Interviewer: How does a small binder grip a site where aromatic side chains lie among acidic groups and loops rich in serine and glycine? The rings invite burial, while polar atoms need partners if they give up water.

The target is the mini-circle protein from Actinomycetes: MTTHDETVAPRTDPETDLLLGHLRAQRQHVLGIVEGLDEEALRRPVLPSGWSIAGLLNHLAHDDERFWFQAVVAGDPDAIAETEAGDSSAWQVSKEVSGQSVVDRYRAEIGRSDDIIAAALLDDEPRWWPVFFGEWRMNSLREVLLHVITETACHAGHLDAAREIIDGRQWMVLD

The starting design is a 66-residue minibinder: SEPPITLRETDELLDSANLDRLIERLAAMPRSEGAQFAARRIAEYKAKGKLTVGIARHLVNTFVPY

Predicted starting complex, target first:
């Protein structure tokens, strides 16, 4: 190979970079919109349905980042076991767990997810698939990434609304 | 009208009456093949005695968009 694609290979896959860019932007939105809240605000039930910002963050960390990347994509036995063992909702954060420690956990799970994504190819099949999904299946890391991007973006919007209710802070309102 | 379907409730989510209500609400959602699929899977696991909060949550999160 002389002067075309084979001699100057990209260091990263452009599609992976695009998808990761979208995911990272939504994660940064989530972390940014909750910044500066104290423990009372993080744990406060915000809407009549009763969820708190800390509960939503714990849900993102456990049900999205850990479940989809660590259990499904990577097949981590501990993450798999946690998926089926829960007797309480990730949205319900134990009284012994501070809201800030939930924020820190979300950051840690993001890091583990990024390591898994960096080591894989978009067309790689999940290493583990939950039997409780029956005949439905995702067949690739690409599909998993799109799902988690969608979930994170949706919940970033919920957090925008919750933050505004708590203290009026807004994410990106143009005057 | 009824509030959105969610698994943000307390440990009582696995109470049989609460599960039956969840299954009925999911099965009744118009134009939501995903919600109906989730309802069937949840009911199947409940009948087997194998349903957990985690299983129910992942079925709802995956197949019932917000």
């Amino acid at each position: 190979m002389t002067t075309h694609d084979e001699t100057v290979a990209p260091r990263t896959d452009p599609e992976t970079d695009l998808l990761l860019g979208h995911l990272r932007a939504q994660r940064q939105h989530v972390l940014g919109i909750v910044e500066g809240l104290d423990e009372e605000a993080l744990r406060r039930p915000v809407l009549p349905s009763g969820w708190s910002i800390a509960g939503l963050l714990n849900h993102l960390a456990h049900d999205d980042e850990r479940f989809w990347f660590q259990a499904v994509v990577a097949g981590d036995p501990d993450a798999i076991a946690e998926t089926e063992a829960g007797d309480s909702s990730a949205w319900q954060v134990s009284k012994e767990v501070s809201g800030q420690s939930v924020v820190d956990r979300y950051r840690a799970e993001i890091g583990r997810s990024d390591d898994i994504i960096a080591a894989a190819l978009l067309d790689d099949e999940p290493r583990w698939w939950p039997v409780f999904f029956g005949e439905w299946r995702m067949n690739s890391l690409r599909e998993v990434l799109l799902h988690v991007i969608t979930e994170t973006a949706c919940h970033a919007g919920h957090l925008d609304a919750a933050r505004e209710i708590i203290d009026g802070r807004q994410w990106m309102v143009l005057d | 009208s009824e509030p959105p379907i969610t698994l943000r409730e307390t440990d009582e989510l696995l109470d049989s009456a609460n599960l039956d209500r969840l299954i009925e609400r999911l099965a009744a959602m118009p134009r939501s093949e995903g919600a109906q699929f989730a309802a069937r899977r949840i009911a199947e696991y409940k009948a087997k005695g194998k349903l957990t909060v985690g299983i129910a949550r992942h079925l709802v999160n995956t197949f019932v968009p917000y």

Designer: Every structure and effect on binding here is computed, not measured. Each round edits the best binder so far, the baseline.

Interviewer: With arginine 41 to proline and tyrosine 66 to leucine, is the complex more or less stable?

Designer: Less stable, by prediction, so the start remains the baseline. Binder Arg41, in helix 3, hydrogen-bonds to the backbone of target Val131 and Phe132, and the terminal Tyr66 rests against target Cys154 and His158. Proline may disrupt the helix, but the variant cannot be placed reliably, so its contacts are unknown.

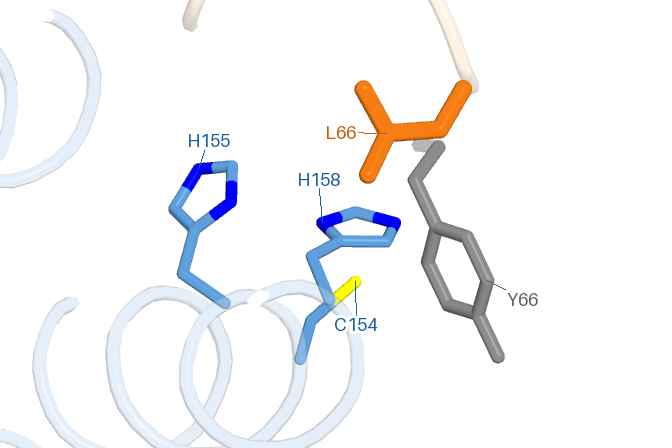
Tyrosine 66 to leucine near target Cys154, His155 and His158, with the old side chain gray, the new orange and target residues blue. The close-ups each come from a single predicted structure, whose polar contacts are dashed; the text goes by what most predictions agree on, which may be fewer bonds.

Interviewer: What is expected of aspartate 15 to asparagine with lysine 50 to glutamate?

Designer: Binding is likely much improved, and this becomes the baseline. In helix 1, binder Asp15 has no steady partner, whereas Asn15 meets target Asp87, plausibly because charge repulsion disappears. Binder Leu7 also gains target Trp51 and Trp91. Loop position 50 makes no lasting contact either way, though its contribution isn't separated.

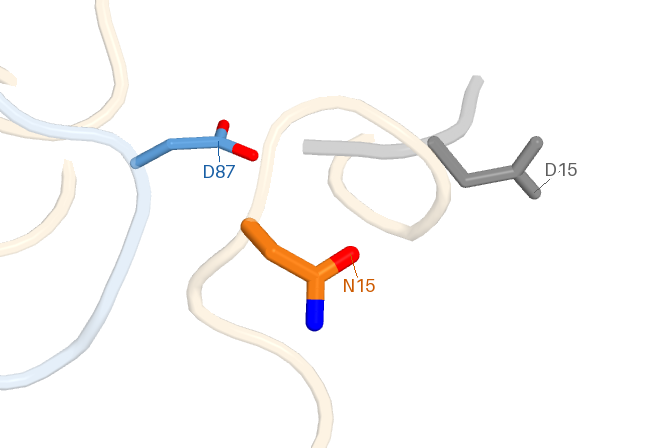
Aspartate 15 to asparagine beside target Asp87, with the old binder laid onto the new pose.

Interviewer: Do proline 30 to glutamate and histidine 58 to lysine make a better or worse binder?

Designer: A worse one, as modelled, and both are dropped. In helix 4, Lys58 turns histidine's packing against target Asp63 into a salt bridge, but binder Val53 loses target Asp87 and Ser88. Loop position 30 stays off the interface. The bridge may not repay the cost of burying charge.

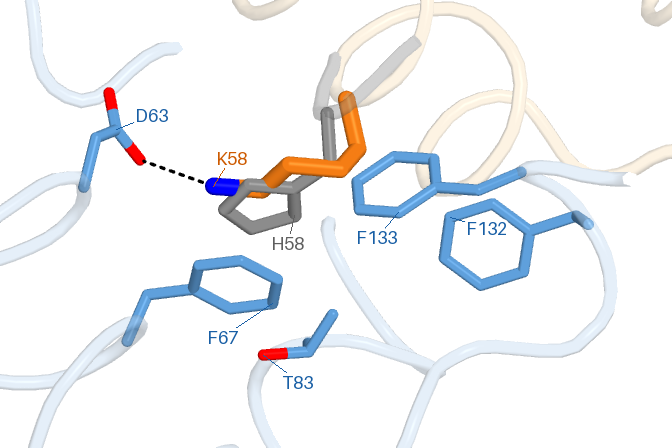
Histidine 58 to lysine among target Asp63, Phe67, Thr83, Phe132 and Phe133.

Interviewer: Is binding diminished with leucine 7 to phenylalanine, asparagine 15 to aspartate and histidine 58 to lysine?

Designer: Yes, greatly, in the prediction, so the baseline stands. The binder shifts, Phe7 lacks leucine's contacts with target Trp51 and Trp91, and Asp15 leaves target Asp87. Binder Lys58 again bridges to target Asp63. No single edit can take the blame.

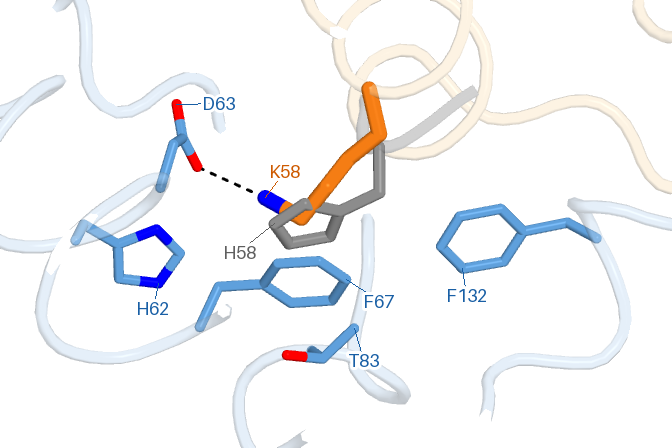
Histidine 58 to lysine with target His62, Asp63, Phe67 and Phe132.

Interviewer: Would leucine 14 to methionine and asparagine 15 to aspartate raise or lower the complex's stability?

Designer: Predicted stability falls sharply, and neither is kept. Binder Leu14's backbone hydrogen bond and packing with target Ser89 vanish, as does Asn15's contact with target Asp87. Binder Leu7 loses the target tryptophans too, suggesting that helix 1 loosens.

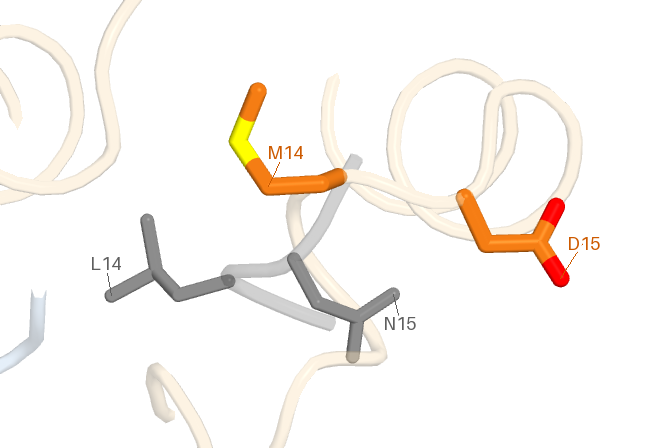
Leucine 14 to methionine and asparagine 15 to aspartate, with the old binder laid onto the new pose.

Interviewer: What is the outlook for leucine 7 to phenylalanine, aspartate 11 to glutamine and methionine 29 to glutamate?

Designer: A large predicted improvement, and all three enter the baseline. Binder Phe7 keeps target Trp51 and Trp91 and adds Ser49. Binder Gln11 retains the hydrogen bond to target Ser89 and reaches Trp91, while binder Asn15 now hydrogen-bonds to target Gln92 and the Ser89 backbone. Loop position 29 has no steady contact. Phe7 also appears in a losing round, so any benefit probably depends on its neighbours.

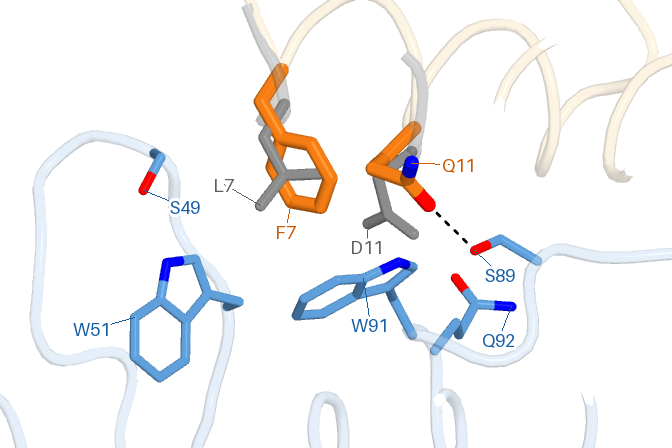
Leucine 7 to phenylalanine and aspartate 11 to glutamine, with target Ser49, Trp51, Ser89 and Trp91.

Interviewer: Is the binder better or worse with phenylalanine 7 to valine, arginine 8 to asparagine and glycine 54 to serine?

Designer: Far worse, as computed, so the baseline holds. The smaller Val7 reaches only target Trp91, and Asn8 trades arginine's hydrogen bond to the target Pro48 backbone for contact with Ser49. In helix 4, Ser54 keeps the backbone bond to target Gly86 and adds one to Thr83, but binder Thr52 loses its bond to target Glu84.

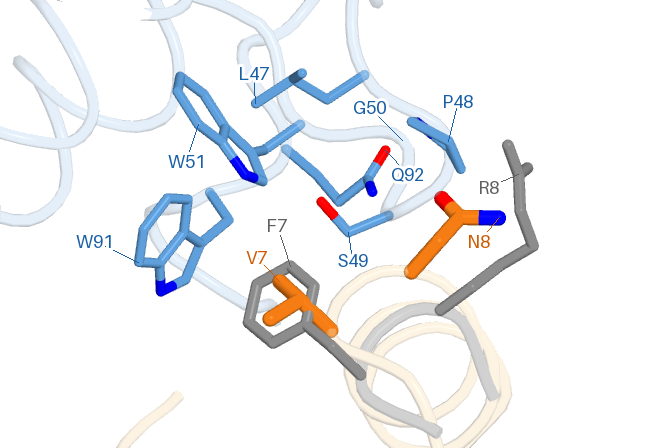
Arginine 8 to asparagine and phenylalanine 7 to valine, near target Pro48, Ser49, Trp51 and Trp91.

Interviewer: Does binding diminish with phenylalanine 7 to tryptophan and asparagine 61 to arginine?

Designer: Yes, it is predicted to, and both are set aside. Binder Trp7 touches the same residues as phenylalanine, and Arg61, in helix 4, replaces a hydrogen bond to target Asp63 with a salt bridge. However, binder Gln11 loses target Trp91, and Asn15 its bond to target Ser89. The bulkier residues may displace these contacts.

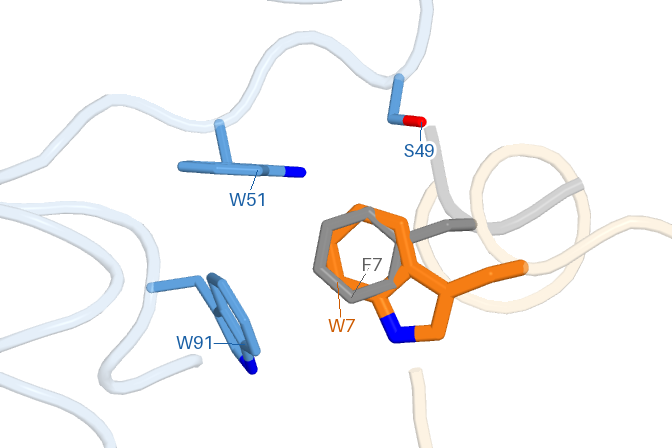
Phenylalanine 7 to tryptophan against target Ser49, Trp51 and Trp91.

Interviewer: How stable is the complex after arginine 8 to histidine, glycine 54 to alanine and phenylalanine 63 to leucine?

Designer: Much less stable, by prediction, so none stays. Binder His8 leaves target Pro48 for Trp51 and Trp91, perhaps competing with binder Phe7, which loses target Ser49 and Trp51. Binder Ala54 gives up the backbone bond to target Gly86, and Leu63, in helix 4, keeps target Trp136 but loses Phe133.

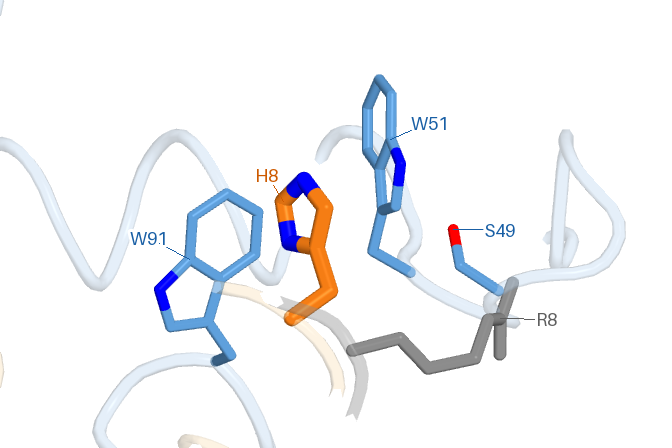
Arginine 8 to histidine near target Ser49, Trp51 and Trp91, with the old binder laid onto the new pose.

Interviewer: What should we expect from arginine 40 to tryptophan, arginine 41 to asparagine and valine 53 to serine?

Designer: Binding is likely much impaired, leaving the baseline unchanged. Binder Asn41 seems too short for arginine's bonds to the backbone of target Val131 and Phe132. Binder Ser53 only grazes target Gly86, whereas valine lies against Asp87 and Ser88. Position 40 finds no steady partner in either form.

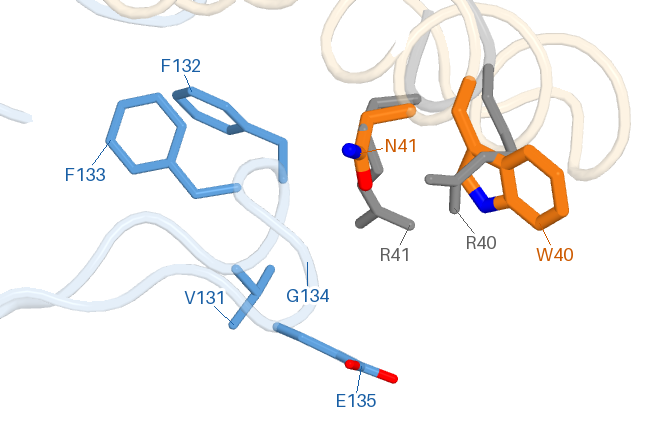
Arginine 41 to asparagine and arginine 40 to tryptophan, beside target Val131 through Glu135.

Interviewer: Do arginine 8 to tryptophan and isoleucine 55 to tryptophan give a better or worse binder?

Designer: A far worse one, as modelled, and both are discarded. Binder Trp8 leaves target Pro48 to spread over Ser49, Gly50, Trp51 and Trp91, while binder Phe7 again loses Ser49 and Trp51. In helix 4, Trp55 keeps target Phe132 and adds Glu84 and Val131. The new contacts apparently fail to repay those displaced.

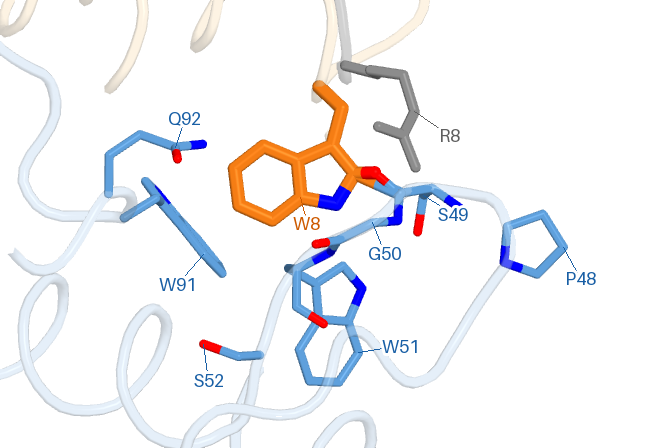
Arginine 8 to tryptophan among target Pro48, Ser49, Gly50, Trp51 and Trp91.

Interviewer: Is binding diminished by phenylalanine 7 to leucine, glutamine 11 to aspartate and asparagine 15 to aspartate?

Designer: Yes, the predicted drop is large, so the baseline stays. These restore the starting helix 1. Its Leu7 holds only target Trp91, its Asp11 bonds to target Ser89 and Gln92 but leaves Trp91, and its Asp15 touches target Gln92 without asparagine's hydrogen bonds. The earlier helix 1 edits evidently matter as a group.

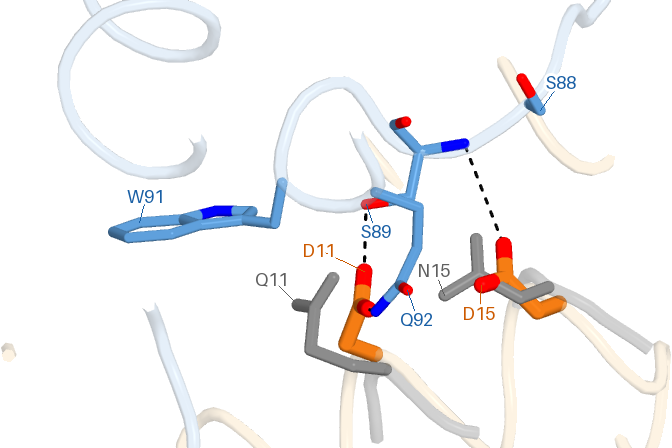
Asparagine 15 to aspartate and glutamine 11 to aspartate, with target Ser88, Ser89, Trp91 and Gln92.

Interviewer: Is the complex more or less stable with phenylalanine 7 to leucine and histidine 58 to methionine?

Designer: Less stable, as computed, and neither carries forward. Binder Leu7 keeps the target tryptophans but loses Ser49, and binder Met58 keeps target Asp63, Phe67 and Phe132 but loses Thr83. The original rings may fill these spots better.

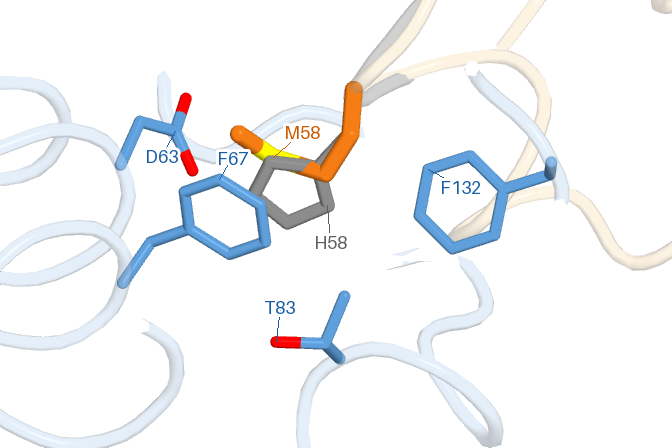
Histidine 58 to methionine among target Asp63, Phe67, Thr83 and Phe132.

Interviewer: How should arginine 8 to lysine, isoleucine 55 to threonine and arginine 57 to phenylalanine compare with the baseline?

Designer: Binding is expected to be far weaker, so they are dropped. In helix 4, Phe57 lies against target Ser88 and Ser89 but cannot reproduce arginine's salt bridge to Asp63 or its bond to the Ser88 backbone. Binder Lys8 misses target Pro48, while Thr55 still touches target Phe132.

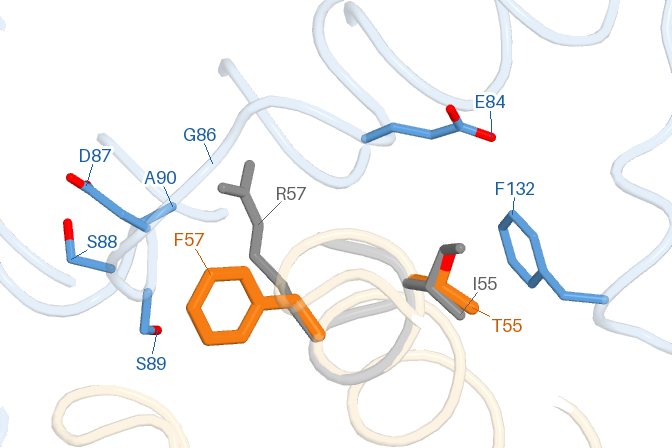
Arginine 57 to phenylalanine and isoleucine 55 to threonine, near target Ser88, Ser89, Ala90 and Phe132.

Interviewer: Better or worse with phenylalanine 37 to methionine, valine 53 to histidine and histidine 58 to tryptophan?

Designer: Much worse, by prediction, and none is retained. In helix 3, Met37 loses the ring's contacts with target Glu135 and Trp136. Binder His53 bonds to the target Asp87 backbone but leaves Ser88. Binder Trp58 keeps histidine's partners, yet nearby Asn61 stops packing against target Asp63, possibly through crowding.

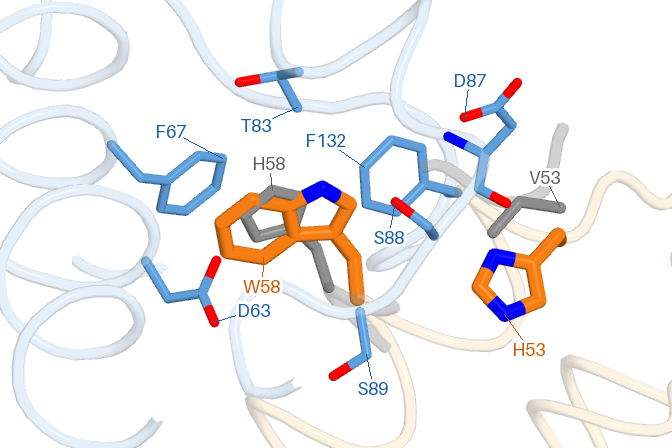
Histidine 58 to tryptophan and valine 53 to histidine, with target Asp63, Phe67, Asp87 and Ser88.

Interviewer: Do phenylalanine 7 to leucine, leucine 14 to asparagine and tyrosine 66 to glutamate diminish binding?

Designer: Yes, severely, as modelled, so the baseline remains. There, binder Tyr66 hydrogen-bonds to target Ser49 and Trp51 and nestles against Trp91 and His158. Glu66 instead bonds to target His59 and His155, near Glu151, which probably repels it. Binder Leu7 loses target Ser49, and Asn14 loses leucine's faint contacts.

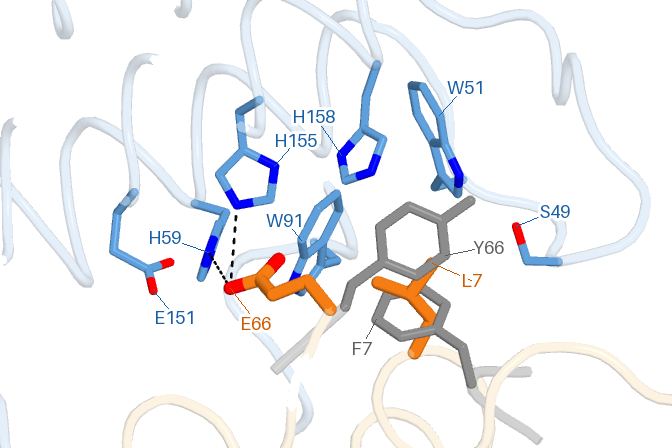
Tyrosine 66 to glutamate and phenylalanine 7 to leucine, among target Trp51, His59, Trp91, Glu151 and His155.

Interviewer: What happens to the complex's stability with arginine 8 to valine, isoleucine 55 to glutamate and tyrosine 66 to glutamine?

Designer: It is predicted to fall steeply, and the edits are discarded. Binder Gln66 merely brushes target His155, so a neutral replacement also loses tyrosine's contacts. Binder Glu55 keeps target Phe132 but brings like charge near Glu84, and binder Val8 lacks the bond to target Pro48.

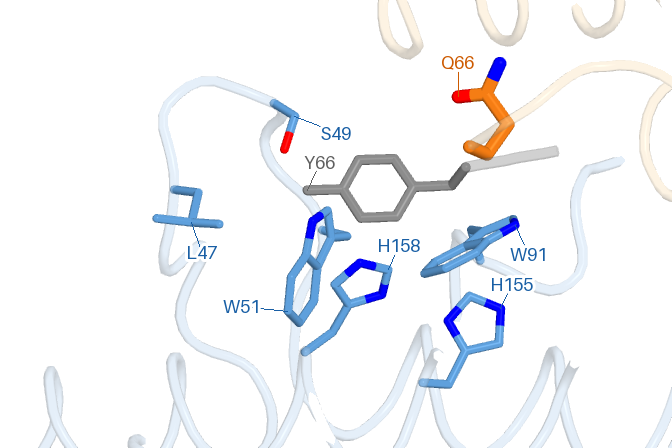
Tyrosine 66 to glutamine with target Ser49, Trp51, Trp91, His155 and His158.

Interviewer: What is expected of asparagine 15 to alanine with asparagine 61 to lysine?

Designer: Binding is likely impaired, and the baseline holds. Binder Ala15 cannot make the amide's bonds to target Ser89 and Gln92. Binder Lys61 bonds to the backbone of target Asp63 and touches Phe67, but binder His58 loses Asp63. Either edit could be responsible.

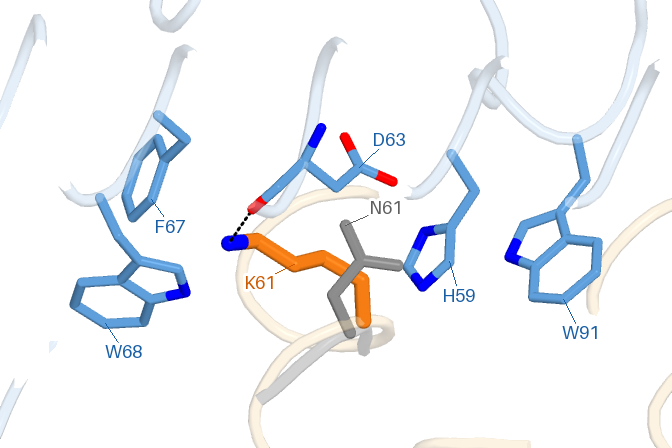
Asparagine 61 to lysine near target His59, Asp63, Phe67 and Trp68.

Interviewer: Which design comes out best overall?

Designer: The one from round six, predicted to bind far better than the start. It carries leucine 7 to phenylalanine, aspartate 11 to glutamine, aspartate 15 to asparagine, methionine 29 to glutamate and lysine 50 to glutamate.

Its sequence is: SEPPITFRETQELLNSANLDRLIERLAAEPRSEGAQFAARRIAEYKAKGELTVGIARHLVNTFVPY

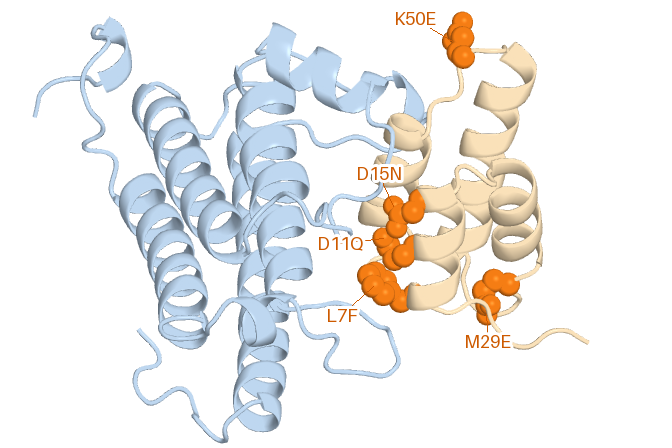
The final complex, with the target pale blue, the binder pale orange and side chains that differ from the start as orange spheres.

Interviewer: What does this target want from a binder?

Designer: Edits come in groups, so individual preferences are inferences. On binder helix 1, the predictions favor Phe7 against target Trp51 and Trp91, Arg8 reaching the target Pro48 backbone, and neutral amides at 11 and 15 along the target loop from Ser89 to Gln92.

They favor covering target Phe132, Phe133 and Trp136 with the binder's hydrophobic Phe37, Ile55, Leu59 and Phe63, while its Arg41 bonds to the adjoining backbone. The binder's compact Val53 and Gly54 fit target Gly86 through Ser88, its Arg57, His58 and Asn61 surround target Asp63, and its Tyr66 offers both a ring and hydrogen bonds near target Trp51.

They disfavor acids at binder positions 15, 55 and 66, near the target's own acids, along with rings at 8 that compete with Phe7, and extra bulk or new salt bridges that cost existing contacts.